# Mutating a nanobody against a BrnT family toxin

The target is a bacterial toxin of the BrnT family, or possibly one domain of it. Its site combines a largely hydrophobic patch on β-strands, neighboring loops, and a helical stretch bearing charged and aromatic side chains.

Target sequence: MDFDWALFQGQGVTVEEVSESFEDPFCIRLLPDRGAIAEHSRYFCLGMTLRGKGVFSVYSTNGKQVKVLAARTMAEEETFFYNRKAREYL

Starting nanobody (VHH): QLQLVESGGGLVQAGGSLRLSCTASGSTILMGWFRQGPGKEREFVAYIITGFGLTYYADSVKGRFTISRDNAKNTLYLQMNSLKSEDTAVYYCAAETLENVLPRVWGKGTRVTVSS

The two are predicted to dock like this:
């Protein structure tokens, strides 16, 4: 995964933790409707670090790089959602 | 299911101001405003990423419109200043949730008419 950290504002998470969360095989990528806001599209990623820390990120992409705009630890609702989707996958 | 209720539309003179409101019945990850003018396609106005407070605006409204959110009331606002006749439209609240990113949830809309 090729990242651009120029605009990154982390809240209790490091660049390394965010990178790990994007490599989580069970990460959930939430995409807006394609037709809604092409030039202002923002994507979301819920993923776990190798140590099990839940990370919720906002990013944009040009297809080659992921520009991470902000990230923080998952809130309780987000963690619950992630865990439920992971169980459904099994 | 998430419900969105808009209010605050009306008739206003060019150069005037209005404030639109949209109350959500549950958690969101994104809330925003879209509008549809007479005979036009629905277009993006502004949105806020609720968990992060990040805001984005269409070029046509930058500097005139301000999007904000009251987390305690679960309510999205659009402050519209320096209104022009081209701002005449039905304004729709939209939201995305963890469960319903696709399709996006829409309100019923509130009409704004800007007169000269």
């Amino acid at each position: 995964m090729d990242f651009d950290w120029a605009l990154f504002q982390g809240q209790g998470v490091t660049v390394e933790e965010v990178s790990e969360s994007f490599e989580d095989p069970f990460c959930i990528r939430l995409l807006p409707d394609r037709g809604a806001i092409a030039e202002h599209s923002r994507y979301f990623c819920l993923g776990m670090t190798l140590r099990g820390k839940g990370v919720f990120s906002v990013y944009s992409t040009n297809g080659k790089q992921v520009k991470v705009l902000a990230a923080r630890t998952m809130a309780e609702e987000e963690t619950f959602f992630y865990n439920r989707k992971a169980r459904e996958y099994l | 299911q998430l419900q969105l209720v808009e209010s605050g539309g009306g008739l206003v003179q060019a150069g005037g101001s209005l404030r639109l409101s949209c109350t959500a019945s549950g958690s969101t990850i994104l809330m925003g405003w879209f509008r549809q003018g007479p005979g036009k396609e629905r277009e993006f106005v502004a949105y806020i990423i609720t968990g992060f407070g990040l805001t984005y605006y269409a070029d046509s409204v930058k500097g005139r419109f301000t999007i904000s959110r009251d987390n305690a009331k679960n309510t999205l606002y659009l402050q519209m200043n320096s209104l022009k006749s081209e701002d005449t439209a039905v304004y729709y609240c939209a939201a995305e949730t963890l469960e319903n990113v696709l399709p996006r949830v829409w309100g019923k809309g509130t009409r704004v008419t800007v007169s000269s």

All structures and outcomes here come from computation, not from laboratory measurement. Residues are numbered sequentially along each chain, without an antibody numbering scheme. Each variant is made from, and compared with, the best design so far, called the parent.

## 1. I49T

Is the I49T variant predicted to lose or gain affinity relative to the parent?

It is predicted to lose a great deal, and is dropped. Binder Ile49 rests against target Phe44 and Val58 on the strands, whereas the threonine variant cannot be placed reliably. A smaller, polar side chain probably suits this greasy patch poorly.

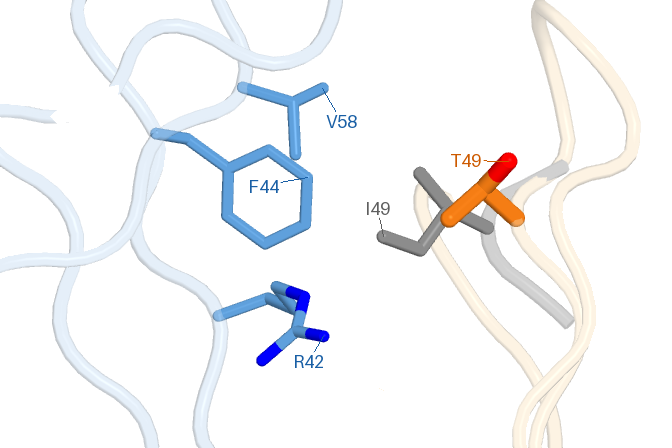
I49T laid onto the parent's pose, with the old side chain gray, the new one orange, and target Arg42, Phe44 and Val58 blue. Each close-up shows one of several predicted models, with close polar atoms joined by dashes; the discussion ignores those that don't recur across predictions.

## 2. E99V

Does E99V clear the bar of matching the parent's predicted binding?

No, it falls short. Binder Glu99 lies against target Phe81 and forms a salt bridge with target Arg84. Valine only grazes the ring and has no charge to pair with the arginine, so both reach and charge seem useful. Glutamate stays.

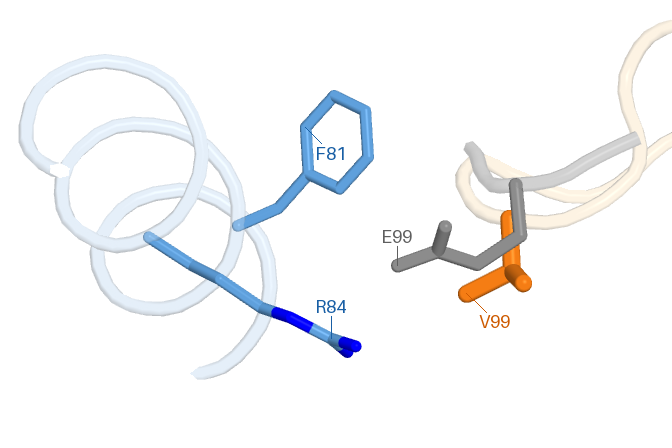
E99V beside target Phe81 and Arg84.

## 3. I49P

Could I49P cost the binder some of its grip?

Yes, the modelled grip loosens sharply, and isoleucine remains. The parent's packing against target Phe44 and Val58 gives way to an uncertain pose. Proline restricts the backbone and lacks an amide hydrogen, so it may distort this part of the binder.

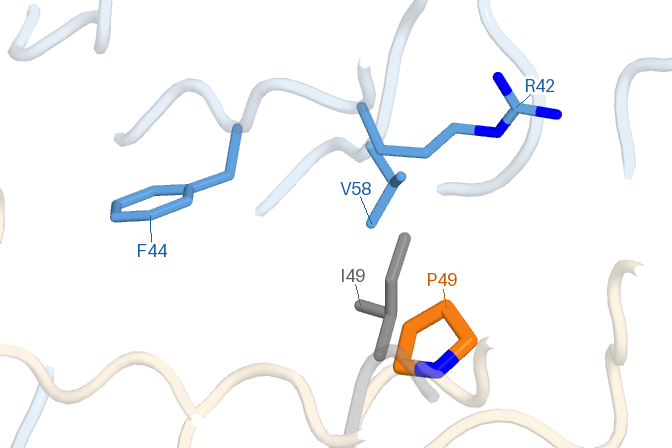
I49P with target Arg42, Phe44 and Val58.

## 4. Y47F

Is the Y47F variant expected to bind more tightly than the parent?

No, far less tightly in the prediction, so tyrosine stays. Binder Tyr47 touches target Ile37, His40 and Arg42, and hydrogen-bonds to the His40 backbone. Phenylalanine lacks only the hydroxyl, which suggests that this group matters, though the variant has no dependable pose to confirm why.

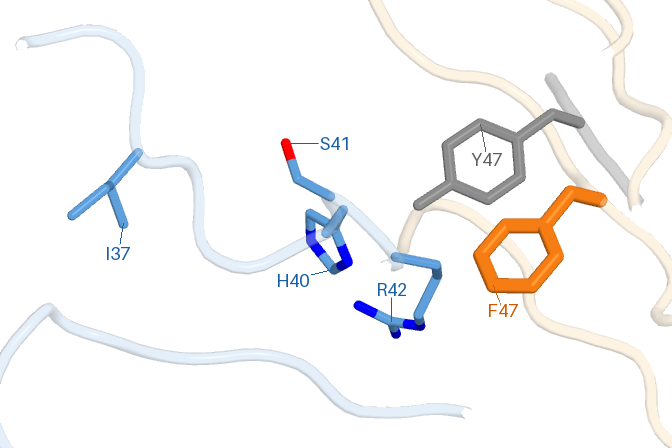
Y47F among target Ile37, His40, Ser41 and Arg42.

## 5. F52Y

How does F52Y alter the computed interaction with the target?

The interaction is greatly diminished, and the parent stands. Binder Phe52 nestles among target Phe56, Val58, Ala70, Ala71 and Arg72. With tyrosine, no trustworthy arrangement emerges. Its hydroxyl may crowd this mostly nonpolar pocket or be buried without a partner.

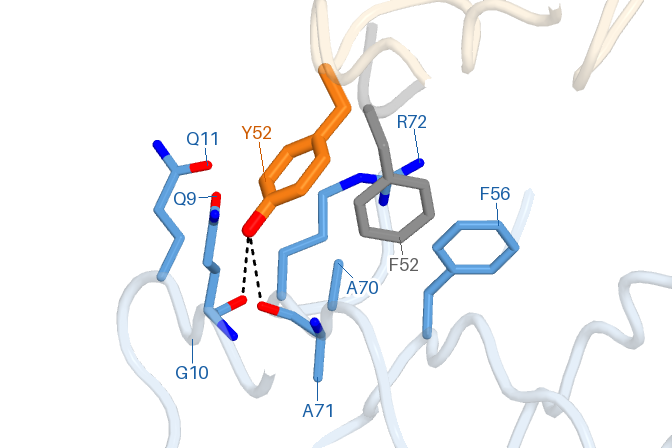
F52Y near target Gln11, Phe56, Ala70, Ala71 and Arg72.

## 6. F52N

Is predicted binding increased, decreased or unchanged by F52N?

It is decreased by a wide margin, and phenylalanine is retained. The complex is again uncertain, but small, polar asparagine probably cannot fill the space by target Phe56 and Val58. Together with the tyrosine result, this points to a pocket that prefers a plain hydrophobic ring.

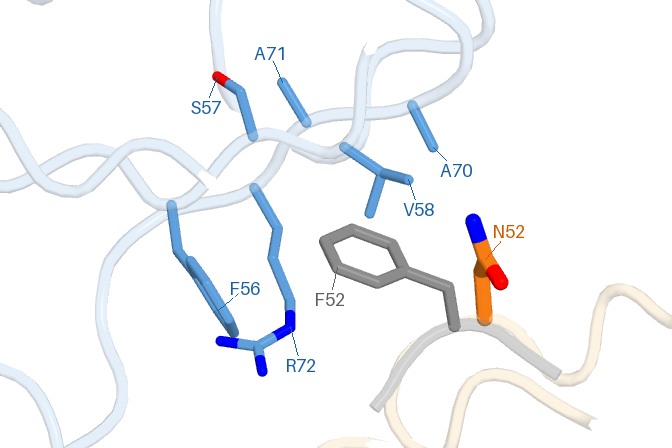
F52N laid onto the parent's pose, with target Phe56, Val58, Ala70, Ala71 and Arg72.

## 7. V101W

Does V101W bring a loss or a gain in predicted affinity?

It brings a loss, so valine stays. Binder Val101 sits against target Leu30, while the tryptophan variant finds no convincing placement. The bulky indole may need more room than this spot offers.

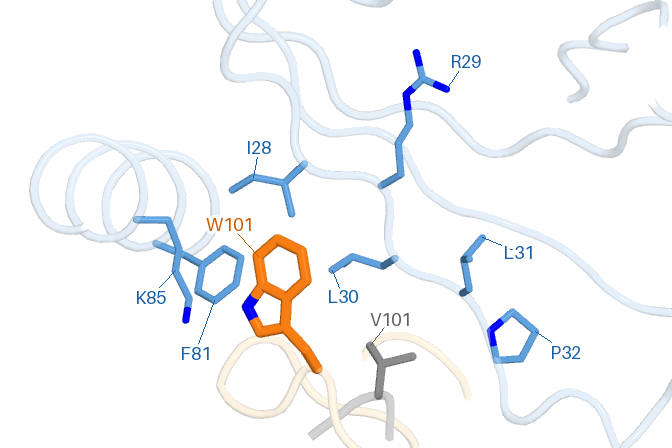
V101W laid onto the parent's pose, near target Leu30, Pro32 and Phe81.

## 8. I29L/I49L

Is I29L/I49L predicted to be at least as good a binder as the parent?

No, it falls short, and neither mutation is kept. Binder Leu29 preserves the contact with target Phe44 and adds target Phe56. Binder Leu49 holds target Val58 but loses target Phe44. Altered branching may spoil the fit, though neither mutation can be blamed alone.

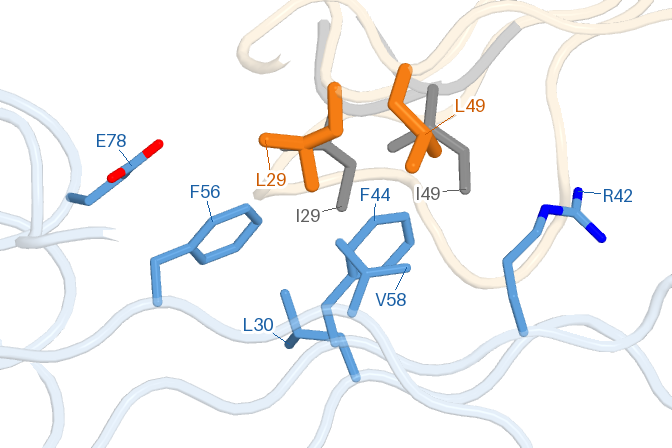
I29L/I49L with target Phe44, Phe56 and Val58.

## 9. S27H

Might S27H weaken the binder's hold on the target?

No, the modelled hold tightens, and this variant becomes the parent. Binder Ser27 hydrogen-bonds to target Glu77, whereas histidine lies against both Glu77 and Glu78 and hydrogen-bonds to the latter. A larger polar side chain seems to suit this acidic helix.

Elsewhere, binder Ile29 reaches target Phe56, and the backbones of binder Thr50 and Gly51 hydrogen-bond to target Arg72 and Gln11, respectively. Binder Phe44 leaves target His40, and binder Leu98 leaves target Glu77, so the benefit may involve a wider resettling.

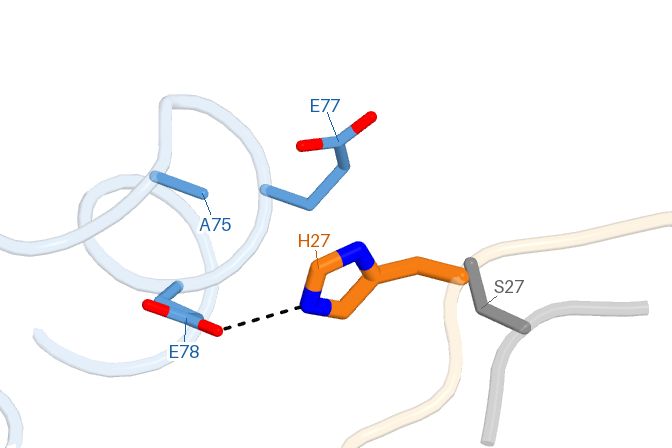
S27H beside target Ala75, Glu77 and Glu78.

## 10. L102Q

Does the L102Q variant bind more tightly than the parent in the prediction?

Yes, more tightly, and it is carried forward. Binder Leu102 simply leans on target Pro32 and Asp33. Glutamine keeps that packing and adds hydrogen bonds to the backbone of target Leu31, Pro32 and Asp33. Its amide probably helps by satisfying polar groups on this loop, which leucine cannot do.

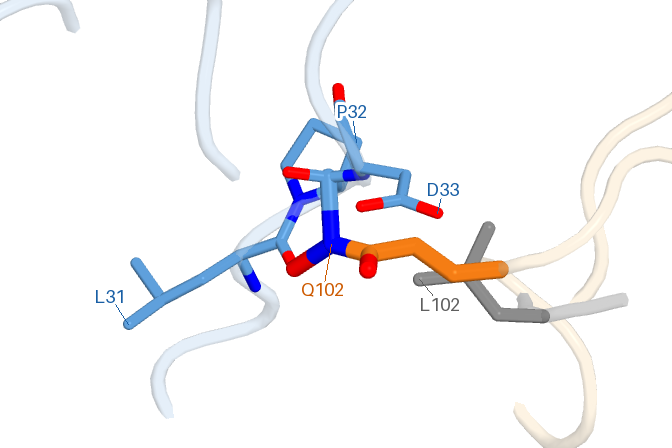
L102Q alongside target Leu31, Pro32 and Asp33.

## 11. P103Y

What does P103Y do to the modelled interaction?

It leaves the interaction about the same, and the parent is kept. Neither proline nor tyrosine at binder position 103 touches the target consistently. Elsewhere, binder Leu54 replaces Ile49 against target Val58, and binder Arg104 loses target Ile37. An added ring with no partner appears to offer little.

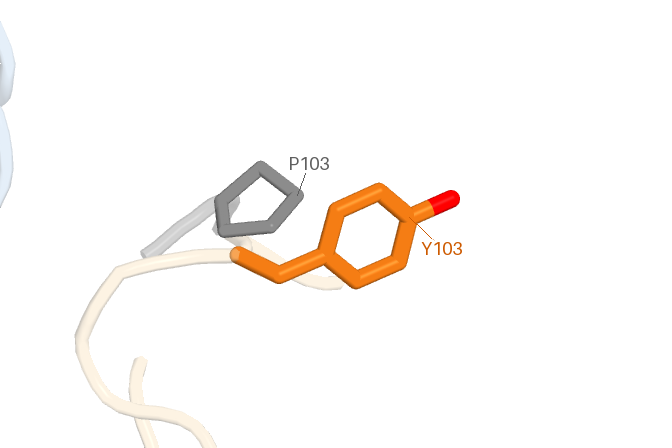
P103Y, with no target residue close enough to draw.

## 12. L98I

With L98I, does predicted binding rise, fall or hold steady?

It falls, so leucine remains. Both side chains at binder position 98 meet target Leu46, Glu78 and Phe81, so the contacts do not explain the result. Isoleucine's branching nearer the backbone might fit less comfortably.

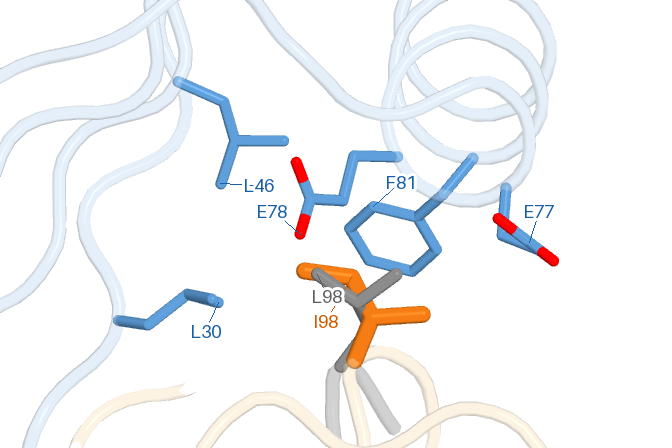
L98I among target Leu46, Glu78 and Phe81.

## 13. I49M

Should the I49M variant be expected to lose or gain affinity?

It loses predicted affinity and is set aside. In this parent, binder Ile49 touches target Val58. Methionine keeps that contact and reaches target Arg42, while binder Gln102 loses its hydrogen bond to the target Leu31 backbone. Given the other replacements at position 49, isoleucine's shape seems to matter as well as its hydrophobicity.

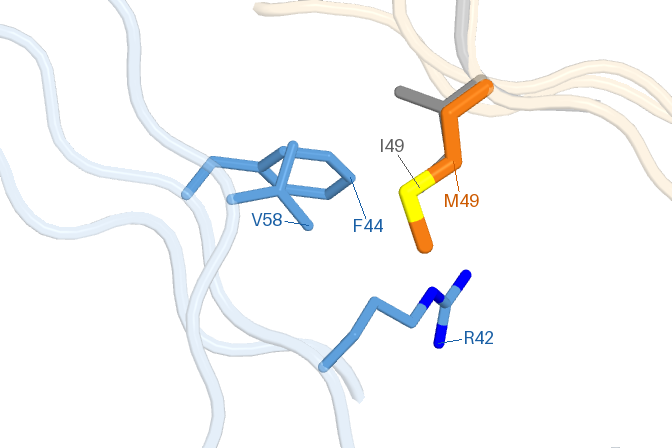
I49M with target Arg42, Phe44 and Val58.

## 14. G53M/R104Y

Could G53M/R104Y loosen the binder's grip?

No, the computed grip tightens greatly, and both mutations enter the parent. Binder position 53 has no lasting target contact as glycine or methionine. Binder Arg104 rests on target Ile37, while Tyr104 only brushes target Arg34 and Ile37.

Elsewhere, binder Phe44 and Tyr56 gain target Ile37, and binder Leu54 gains target Val58. Binder Leu98 loses target Leu46, and binder Gln102 loses its bond to the target Leu31 backbone. Removing a positive charge near target Arg34 may help, but the direct contacts do not explain so large a gain, and neither mutation can take sole credit.

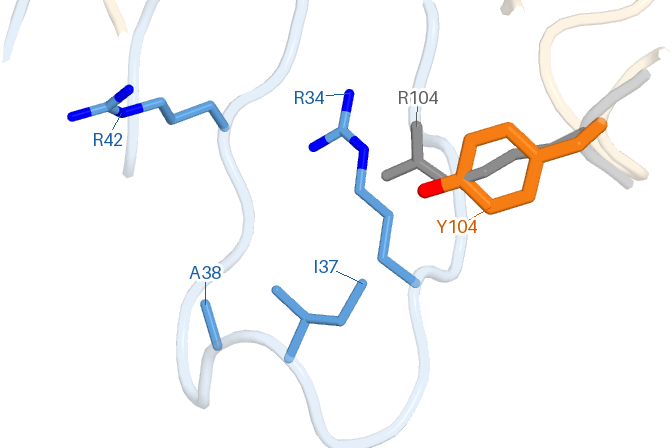
R104Y near target Arg34, Ile37, Ala38 and Arg42.

## 15. Y56W/Y104D

Does Y56W/Y104D at least equal the parent in predicted binding?

No, it falls below, and both tyrosines stay. Binder position 56 trades target Ile37 for target Arg42, and binder Asp104 gives up tyrosine's faint contacts with target Arg34 and Ile37. Binder Ile49 also loses target Val58. Poorer coverage of target Ile37 is a plausible cause, but the mutations' effects cannot be separated.

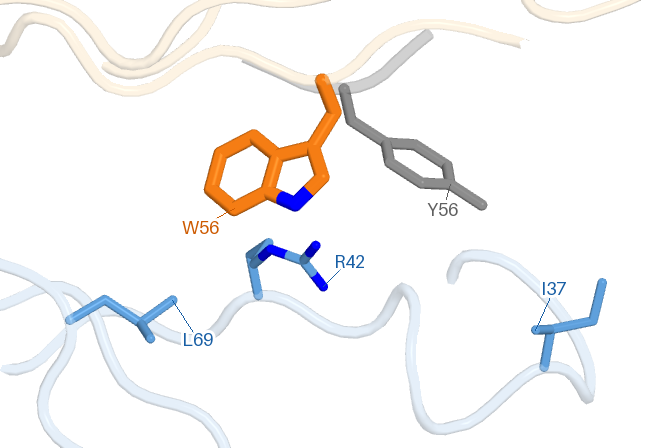
Y56W with target Ile37, Arg42 and Leu69.

## 16. H27S

Is the H27S variant modelled as a tighter binder than the parent?

No, as a weaker one, so histidine is retained. Binder His27 engages target Glu77 and Glu78, hydrogen bond included, but serine merely skims Glu77. Binder Ile29 loses target Phe56, and binder Gly51 and Phe52 lose target Gln11, although binder Leu98 regains target Leu46. This reversal supports the idea that histidine helps seat other parts of the interface.

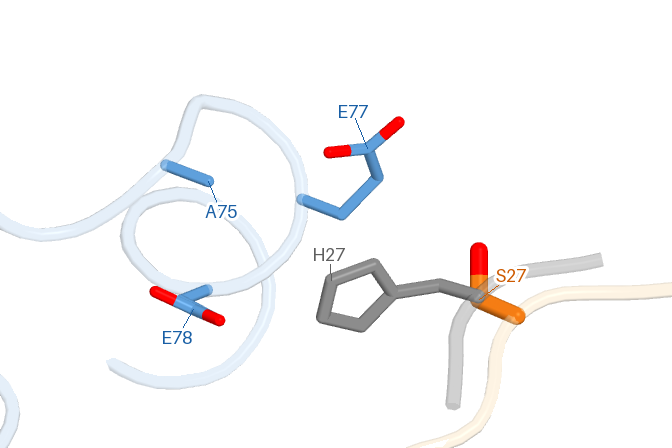
H27S beside target Ala75, Glu77 and Glu78.

## 17. E96Y

How does the predicted interaction respond to E96Y?

It is diminished, and glutamate stays. Binder Glu96 touches target Pro32 and forms a salt bridge with target Arg34. Tyrosine keeps Pro32 and adds target Ile37, but forfeits the bridge. Binder Phe44 and Tyr56 also lose target Ile37, and binder Val101 loses target Pro32. The new packing apparently cannot repay these losses.

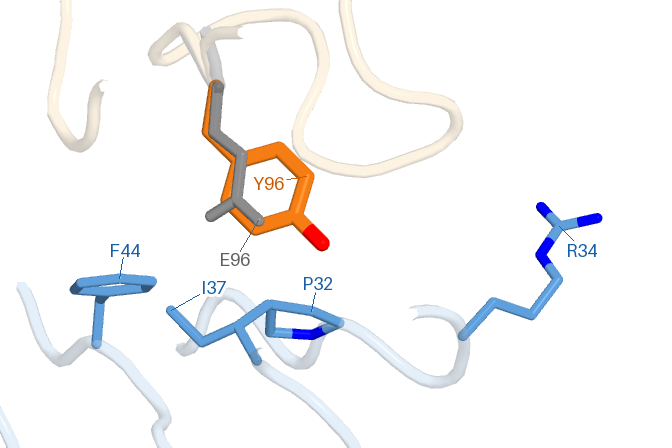
E96Y among target Pro32, Arg34, Ile37 and Phe44.

## 18. Y104Q

Does Y104Q leave computed binding increased, decreased or unchanged?

Decreased, and the parent stands. Binder Tyr104 lightly touches target Arg34 and Ile37, and glutamine is similarly marginal against target Ala36 and Ile37. Binder Glu96, however, loses target Pro32 and its salt bridge to Arg34, and binder Tyr56 loses target Ile37. New contacts from binder Leu30, Phe34 and Leu98 do not appear to compensate. Tyrosine may act indirectly, by supporting other residues around this target loop.

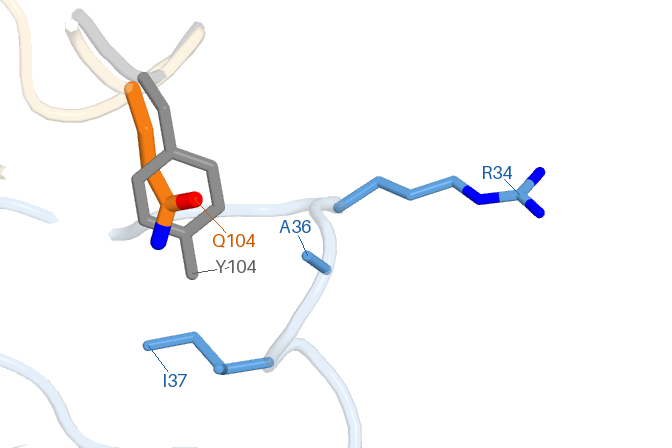
Y104Q near target Arg34, Ala36 and Ile37.

## 19. L30H/T55R

Is affinity predicted to be lost or gained with L30H/T55R?

Much of it is predicted to be lost, and neither mutation is kept. Binder His30 still meets target Phe44, but is more polar than leucine. Binder Thr55 makes a backbone hydrogen bond to target Arg42, whereas Arg55 has no stable contact.

Binder His27 also loses packing against target Glu78, binder Tyr56 leaves target Ile37, and the bridge from binder Glu96 to target Arg34 breaks, despite new loop contacts from binder Phe34 and Tyr104. Polarity on the hydrophobic patch or repulsion near target Arg42 could each contribute.

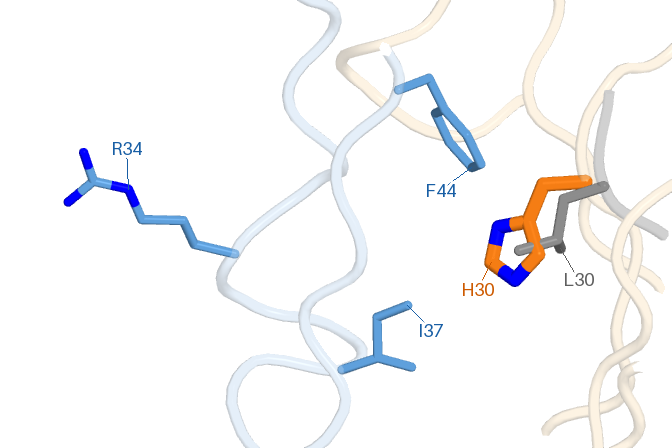
L30H with target Arg34, Ile37 and Phe44.

## The resulting design

The best design overall is variant 14, which carries S27H/G53M/L102Q/R104Y. It is predicted to bind far better than the starting nanobody, and its interface is modelled with confidence.

Final sequence: QLQLVESGGGLVQAGGSLRLSCTASGHTILMGWFRQGPGKEREFVAYIITGFMLTYYADSVKGRFTISRDNAKNTLYLQMNSLKSEDTAVYYCAAETLENVQPYVWGKGTRVTVSS

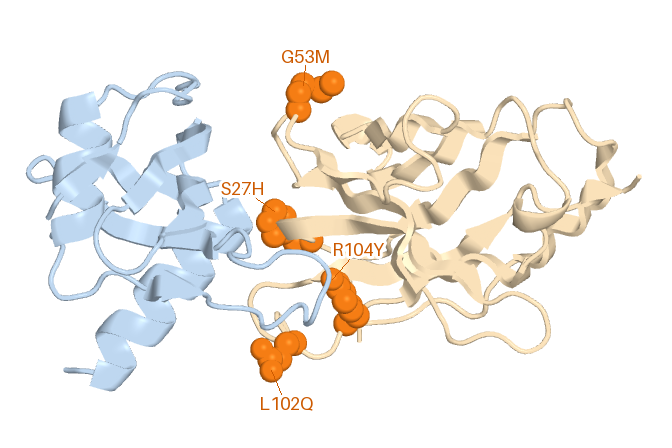
The whole final complex, with the target pale blue, the binder pale orange, and side chains that differ from the start as orange spheres.

## What this target wants from a binder

On the strands, the predictions favor closely fitted hydrophobic side chains: binder Phe52 in the pocket around target Phe56, Val58 and Ala70, and binder Ile49 against target Phe44 and Val58, with binder Ile29 and Leu30 alongside. Binder Tyr47, next to target Arg42, is preferred with its hydroxyl.

Around that core, they favor matched polar groups. Binder His27 hydrogen-bonds to target Glu78, and binder Gln102 to the target Asp33 backbone, while binder Glu96 and Glu99 pair with target Arg34 and Arg84, respectively. Leucine suits binder position 98 and compact valine suits 101. Binder Met53 and Tyr104 are favored as a pair despite little direct contact, with separate support only for tyrosine over glutamine.

The predictions argue against polar groups or proline in the hydrophobic core, tryptophan at binder position 101, and trading salt bridges for packing. Even conservative mutations such as Y47F, F52Y and L98I reduce predicted binding, so chemical similarity is a poor guide where a side chain already fits closely.